# Side-chain swaps in a nanobody against a CBS domain protein

The target was a CBS domain-containing protein from a Nitrospirota bacterium, possibly just one domain of it. The binder, a 124-residue nanobody, faced a site made mostly of strands and loops.

Target sequence: MNKEVRNIIGETPAPIHTISPDANLLDAVGKMSANSIGCLIVKEGDDYVGIITERDVTNCCARCDDVYEAKVHNAMTGKLSFIKADDTLEHAAQIMRKKGFRHLPVFEKDKIIYVLSIRDLAFAKMDELQTDMDILTEHKFSWELDADKH

Starting nanobody: QVQLVESGGGLVQPGGSLRLSCAASGFTVEYYHMAWFRQAPGKEREGVSWLRSYDGSTTYVDSVKDRFTISRHNANNTVYLQMNMLKPEDTAIYYCAAVTPISIELGEEDFKYWGQGTQVTVSS

The two are predicted to dock like this:
Amino acid sequence: MNKEVRNIIGETPAPIHTISPDANLLDAVGKMSANSIGCLIVKEGDDYVGIITERDVTNCCARCDDVYEAKVHNAMTGKLSFIKADDTLEHAAQIMRKKGFRHLPVFEKDKIIYVLSIRDLAFAKMDELQTDMDILTEHKFSWELDADKH
Amino acid sequence: QVQLVESGGGLVQPGGSLRLSCAASGFTVEYYHMAWFRQAPGKEREGVSWLRSYDGSTTYVDSVKDRFTISRHNANNTVYLQMNMLKPEDTAIYYCAAVTPISIELGEEDFKYWGQGTQVTVSS
Repeated sequence: MNKEVRNIIGETPAPIHTISPDANLLDAVGKMSANSIGCLIVKEGDDYVGIITERDVTNCCARCDDVYEAKVHNAMTGKLSFIKADDTLEHAAQIMRKKGFRHLPVFEKDKIIYVLSIRDLAFAKMDELQTDMDILTEHKFSWELDADKH
Repeated sequence: QVQLVESGGGLVQPGGSLRLSCAASGFTVEYYHMAWFRQAPGKEREGVSWLRSYDGSTTYVDSVKDRFTISRHNANNTVYLQMNMLKPEDTAIYYCAAVTPISIELGEEDFKYWGQGTQVTVSS
């Protein structure tokens, strides 16, 4: 799959949802739920300092003494992996598979413009397969029509 | 407001030691890649040591390896550079710098926040 990550990003991409590292962990959970998203970008001022995912929340709950007192920085991933908008979807998938990530920030001009999900990659692959099936089906019907004329 | 303030520079004899401090305000040093750069007279500024965000792993340019140690004190929001076995070649203005963990390449052009620098002079 040689399509670029940019090809998944629409002309009006969804807003990037952020949260402070000092926010309560449960506020992050509420924001993910309210927006039906699986991750938030962690910002300190204008700087991106991490990412927090549903998996991070789950892991923190397993090890935290007091979830009600936990902060985003206690659960977040500070070691970011990212891709550029002109990287291929195949490269993005390889990074996610190798490192076990389900989300990957997309950068353009030093800004995060999208958060690529494993769901995005799955839907892109499903669309590719559907196109291949449509082409094969059209080819089959075309030769049947030609055979009937002759 | 983001600010980095270096201190601890000065004049020292060859073989001596100095400890540079970089006090940060406006951001939390633990979340950032931190580094020391230096600029000797008539030369381009070069990286000296790097401290990665979170896990605290360190890297050094070969010329200072085993002589310099970068460290971080999160409680004080301060980064240090312990410089031992100083040589005349270490004479330079030393700069503290910071960048968010989104940077994979940690060259001079990738760092966004810089201090004003502190002078280190080894036997002039």

The structures were all modeled, so every effect on binding below is a prediction and not a measurement. Numbering is sequential along each chain, with no antibody scheme applied. Each mutant was built on the parent sequence, meaning the best design up to that point.

## The CDR1 and CDR3 contacts

The Y31→E/K112→M/Y113→N mutant was predicted to bind far more weakly than the parent sequence, and it gave no reliable pose. In CDR1, Y31 had rested against target P21, E44, V49, H73 and M76. In CDR3, Y113 had hydrogen-bonded to target D47, while K112 had no stable partner. Trading a ring for a carboxylate near target E44 was plausibly costly, though no swap was isolated.

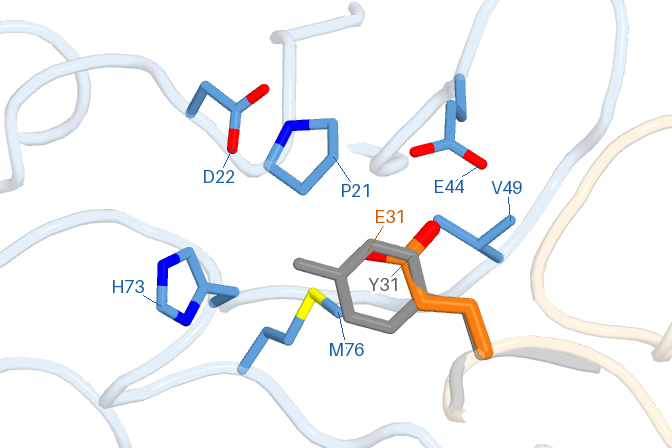
Y31→E overlaid on the parent pose near target P21, E44, V49, H73 and M76, with the old side chain gray, the new one orange and target residues blue. Dashes in these pictures mark polar contacts in a single prediction; some don't hold up in repeat predictions, and the text doesn't count them.

For T28→L/P101→D/I104→V, predicted affinity was much lower, again without a dependable pose. Binder T28 had hydrogen-bonded to target E44, P101 had touched target V49, and I104 had leaned on target F82. Leucine has no hydroxyl to offer, and aspartate put charge at a nonpolar contact, so either could have contributed.

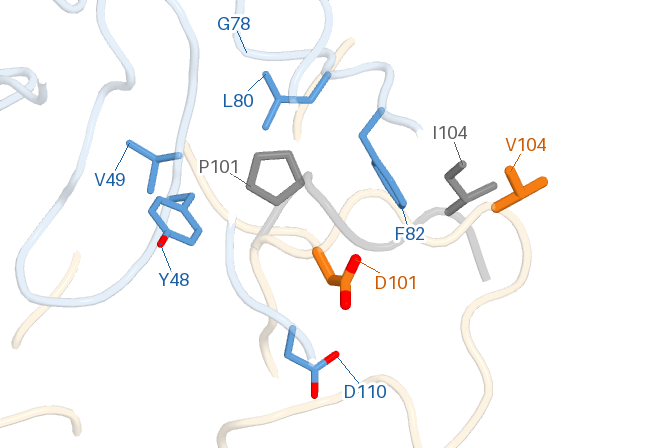
P101→D and I104→V overlaid on the parent pose near target V49, L80 and F82.

With I102→W, the modeled hold on the target was stronger. The isoleucine in CDR3 had contacted target Y48, L80 and F107. Tryptophan kept those, reached target G50, F82 and P105, and hydrogen-bonded to the backbone of target Y48. Its broad ring apparently covered this hydrophobic patch better, outweighing a lost hydrogen bond between binder Y32 and target E44. This mutant became the parent sequence.

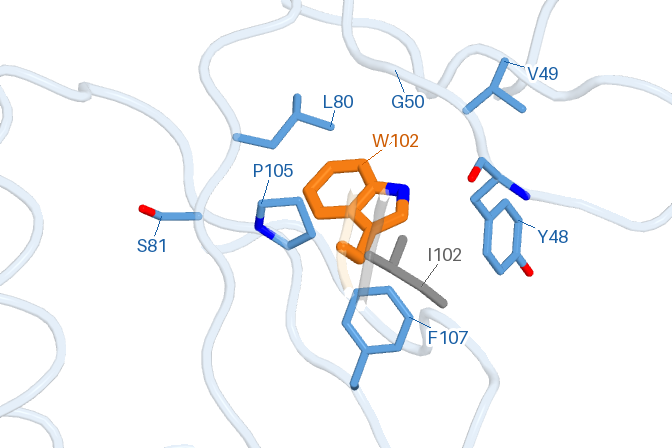
I102→W among target Y48, G50, L80, P105 and F107.

T28→A/Y32→L/W102→N sharply weakened predicted affinity, and the model could not place the binder with confidence. The swaps removed the hydroxyl facing target E44, the CDR1 tyrosine that bonded to target D47, and the large ring on the hydrophobic patch. Their separate costs were unknown.

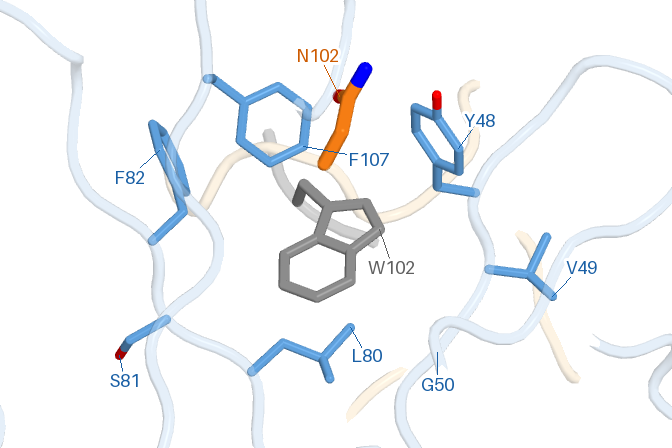
W102→N overlaid on the parent pose near target Y48, L80, F82 and F107.

Introducing T28→S/Y31→F/T100→S was predicted to impair binding severely, leaving no trustworthy pose. The old residues had met target E44, the surface around target V49, and target D47, respectively. Each swap removed only a methyl or hydroxyl, and the contacts did not explain so large a drop.

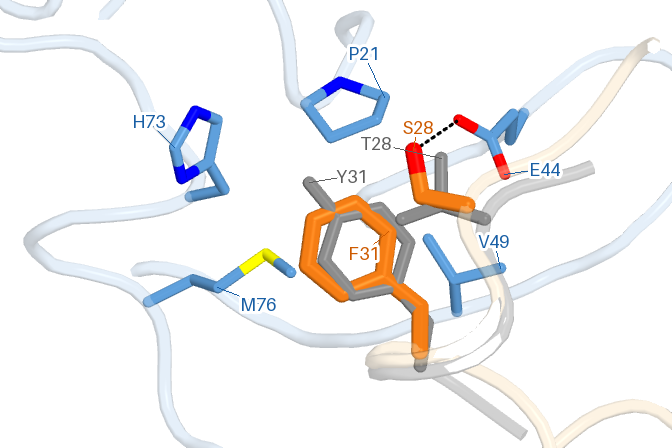
Y31→F and T28→S near target P21, E44, V49, H73 and M76.

The F27→E/Y32→V/Y113→K mutant came out as a far weaker predicted binder, with its placement unresolved. Binder F27 had only grazed target E44, but Y32 and Y113 had both hydrogen-bonded to target D47. Losing those tyrosines while adding an acid near an acidic surface may have been more than the lysine could offset.

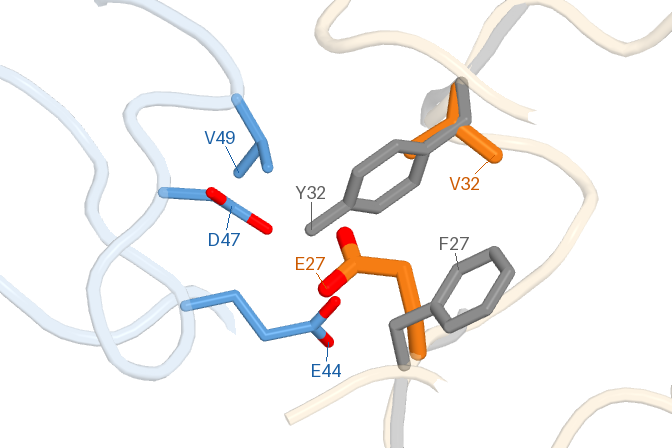
Y32→V and F27→E overlaid on the parent pose near target E44, D47 and V49.

## CDR2 and the neighboring loops

For Y31→F/Y54→F/P101→V, computed affinity was much lower. Binder F31 kept the tyrosine's neighbors, and V101 still touched target V49 and L80. In CDR2, F54 stayed against target M76 and G78 but lost the hydrogen bond to the backbone of target V49. That loss may have mattered, as may the extra loop flexibility from replacing proline.

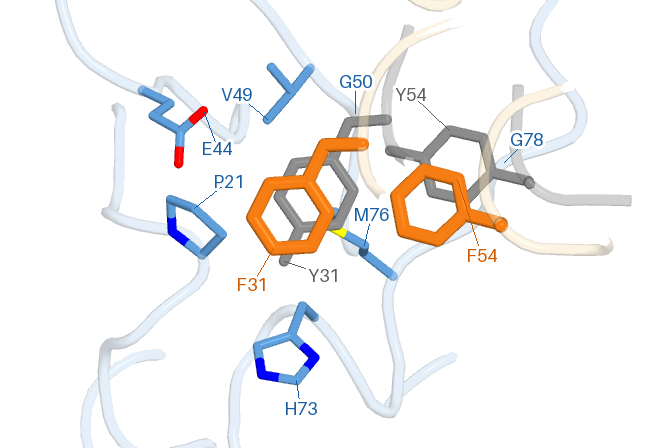
Y31→F and Y54→F near target V49, H73, M76 and G78.

With Y31→N/Y32→R/W102→D, the predicted hold was far weaker, and no convincing pose emerged. The mutant gave up the rings that had covered target V49 and the hydrophobic patch around target L80 and F107. Aspartate seemed a poor match for that patch, but the result said little about arginine or asparagine individually.

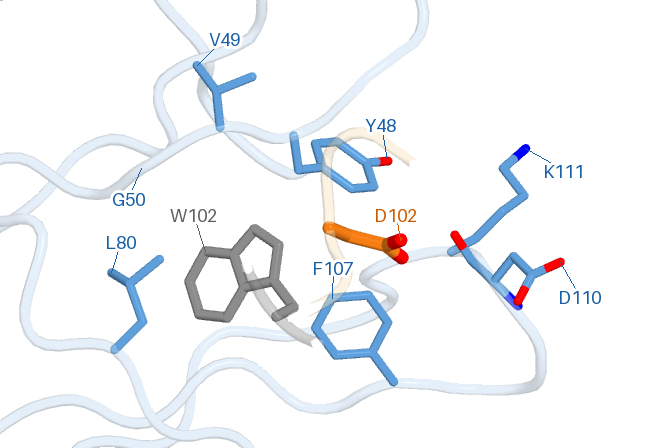
W102→D overlaid on the parent pose near target Y48, L80 and F107.

Y54→D alone greatly weakened predicted affinity and left the pose uncertain. The tyrosine had bonded to the backbone of target V49 and lain against target M76 and G78. In this parent sequence, the short aspartate presumably could not make up for those contacts.

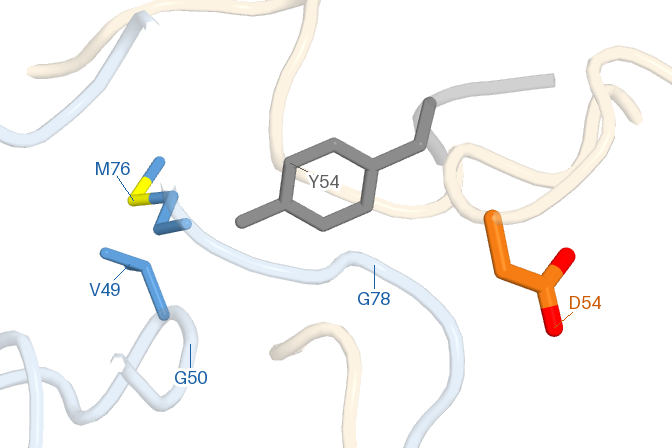
Y54→D overlaid on the parent pose near target V49, M76 and G78.

Introduced by itself, Y31→F was predicted to impair binding. Phenylalanine touched the same target residues as tyrosine: P21, E44, V49, H73 and M76. Only the hydroxyl was gone, and the contacts offered no clear reason for the decline.

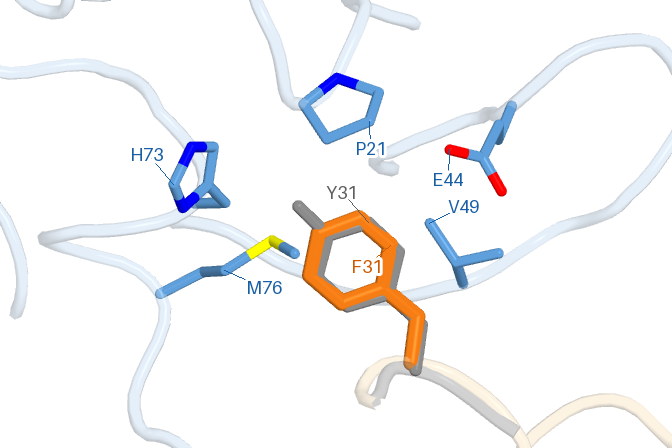
Y31→F against target P21, E44, V49, H73 and M76.

## The charged rim and the patch beside it

The Y32→R/Y54→D/I104→E mutant was predicted to bind far more strongly than the parent sequence. Binder Y32 had hydrogen-bonded to target D47 and touched V49, whereas R32 formed salt bridges with target E44 and D47. Binder D54 gave up the tyrosine's contacts and paired with target K79. Binder E104 lost the isoleucine's contact with target F82 and found no lasting replacement.

Matching charges on both sides of the site probably helped, although no swap could take the credit alone. Since Y54→D had fared badly by itself, its value evidently depended on the accompanying changes. All three swaps were carried into the new parent sequence.

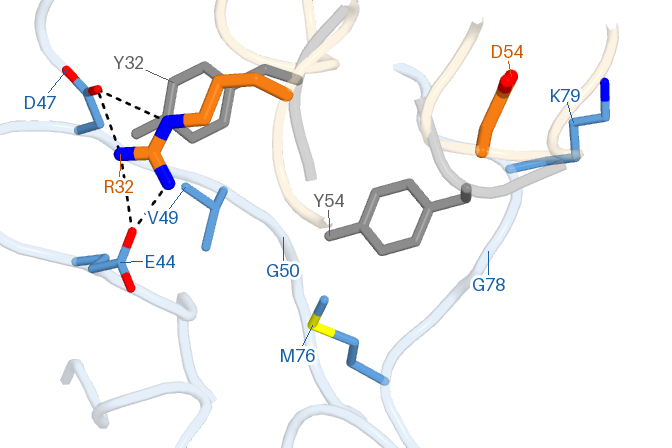
Y32→R and Y54→D near target E44, D47, V49 and K79.

For T28→K/P101→F/W102→S, predicted affinity was much lower. Binder K28 kept the backbone hydrogen bond to target E44 but traded the side-chain one for a salt bridge to target D22. Binder F101 contacted target Y48 and F82 in place of the proline's V49 and L80. Binder S102 made backbone hydrogen bonds with target Y48 and L80 but lost the tryptophan's broad packing.

Elsewhere, binder Y31, R32 and T100 gained contacts with target D22, V49 and Y48, respectively. The new interactions apparently could not make up for what was lost, most plausibly the tryptophan ring.

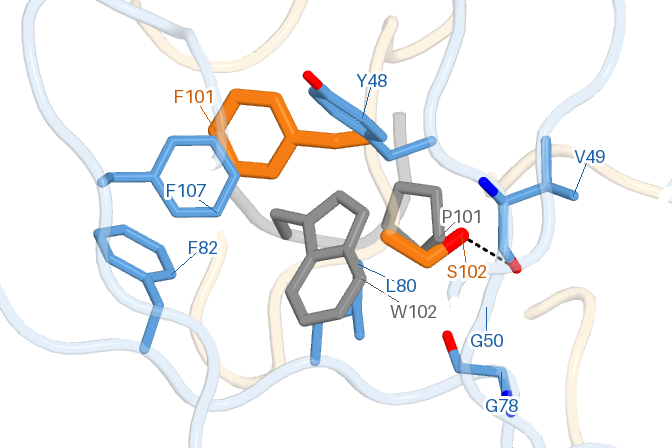
W102→S and P101→F near target Y48, V49, L80, F82 and F107.

With Y31→F in this parent sequence, the modeled hold was about the same, and the swap was not kept. The ring still met target P21, V49, H73 and M76, though no longer E44. Perhaps the hydroxyl mattered less once binder R32 engaged target E44, but phenylalanine was no improvement in either background.

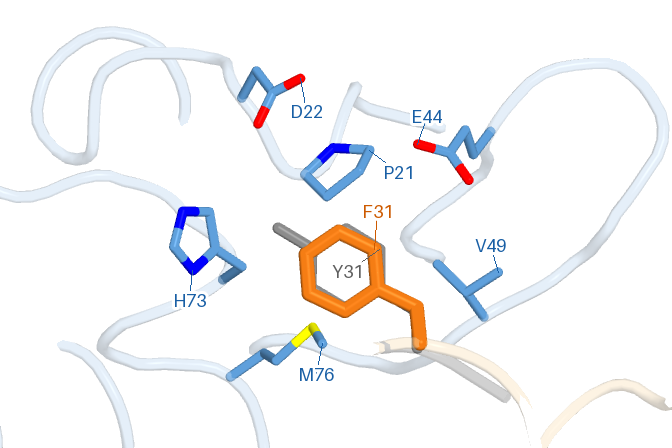
Y31→F near target P21, D22, E44, V49, H73 and M76.

R32→G/D54→E/Y113→P drastically weakened predicted affinity, and the binder had no well-defined pose. Glycine removed the salt bridges to target E44 and D47, and proline removed another hydrogen bond to D47. Glutamate kept the charge that had paired with target K79, so stripping the partners from the acidic pair seemed the likelier cause.

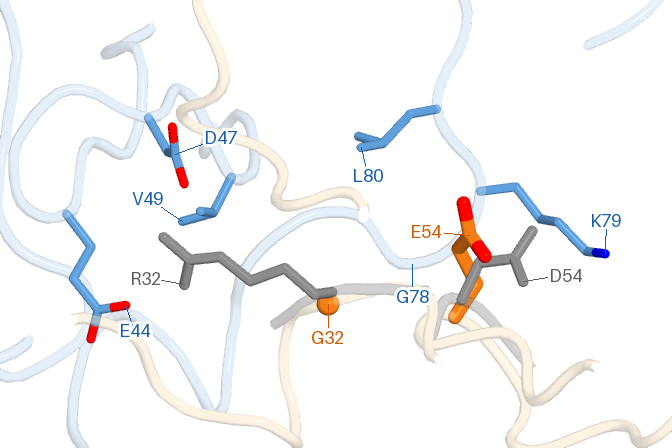
D54→E and R32→G overlaid on the parent pose near target E44, D47 and K79.

When introduced alone, T100→N was predicted to impair binding. The CDR3 threonine had sat against target D47, while asparagine lost that contact and only brushed target Y48. The compact, branched threonine probably fitted this spot better.

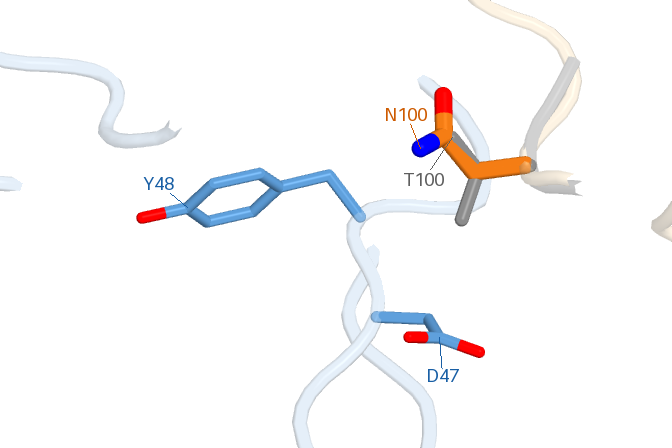
T100→N near target D47 and Y48.

## The whole interface

The best design overall carried Y32→R/Y54→D/I102→W/I104→E and was predicted to bind far better than the starting nanobody, with a confidently modeled interface. Two unchanged binder residues also formed salt bridges in it: D55 with target K79, and K112 with target D47.

Final nanobody: QVQLVESGGGLVQPGGSLRLSCAASGFTVEYRHMAWFRQAPGKEREGVSWLRSDDGSTTYVDSVKDRFTISRHNANNTVYLQMNMLKPEDTAIYYCAAVTPWSEELGEEDFKYWGQGTQVTVSS

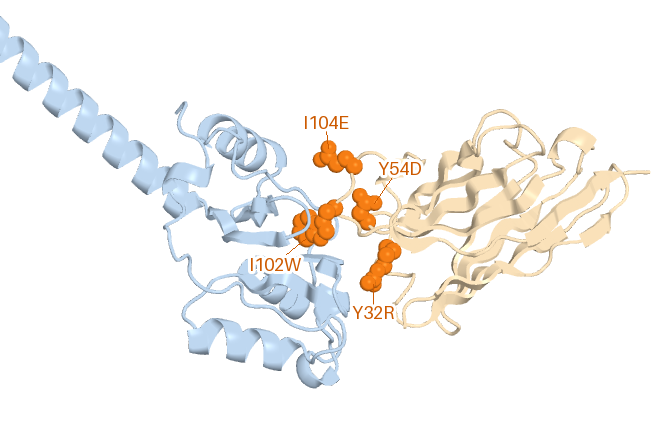
The whole final complex, with the target pale blue, the binder pale orange and the side chains that differ from the start shown as orange spheres.

The predictions favored a large aromatic on the hydrophobic patch, with complementary charges around it. Tryptophan at binder position 102 covered target Y48, L80, F82, P105 and F107 and bonded to the Y48 backbone. Arginine at binder position 32 suited target E44 and D47, supported by binder T28, K112 and Y113. Aspartate at binder position 54 suited target K79, but paid off only in combination with R32 and E104. Tyrosine remained the safer ring at binder position 31, and T100 and P101 supplied compact packing against target D47, V49 and L80.

The models argued against Y54→D by itself and against asparagine at binder position 100. They also disfavored small polar residues at 102 and removing the partners of target E44 and D47, although that evidence came from combined swaps.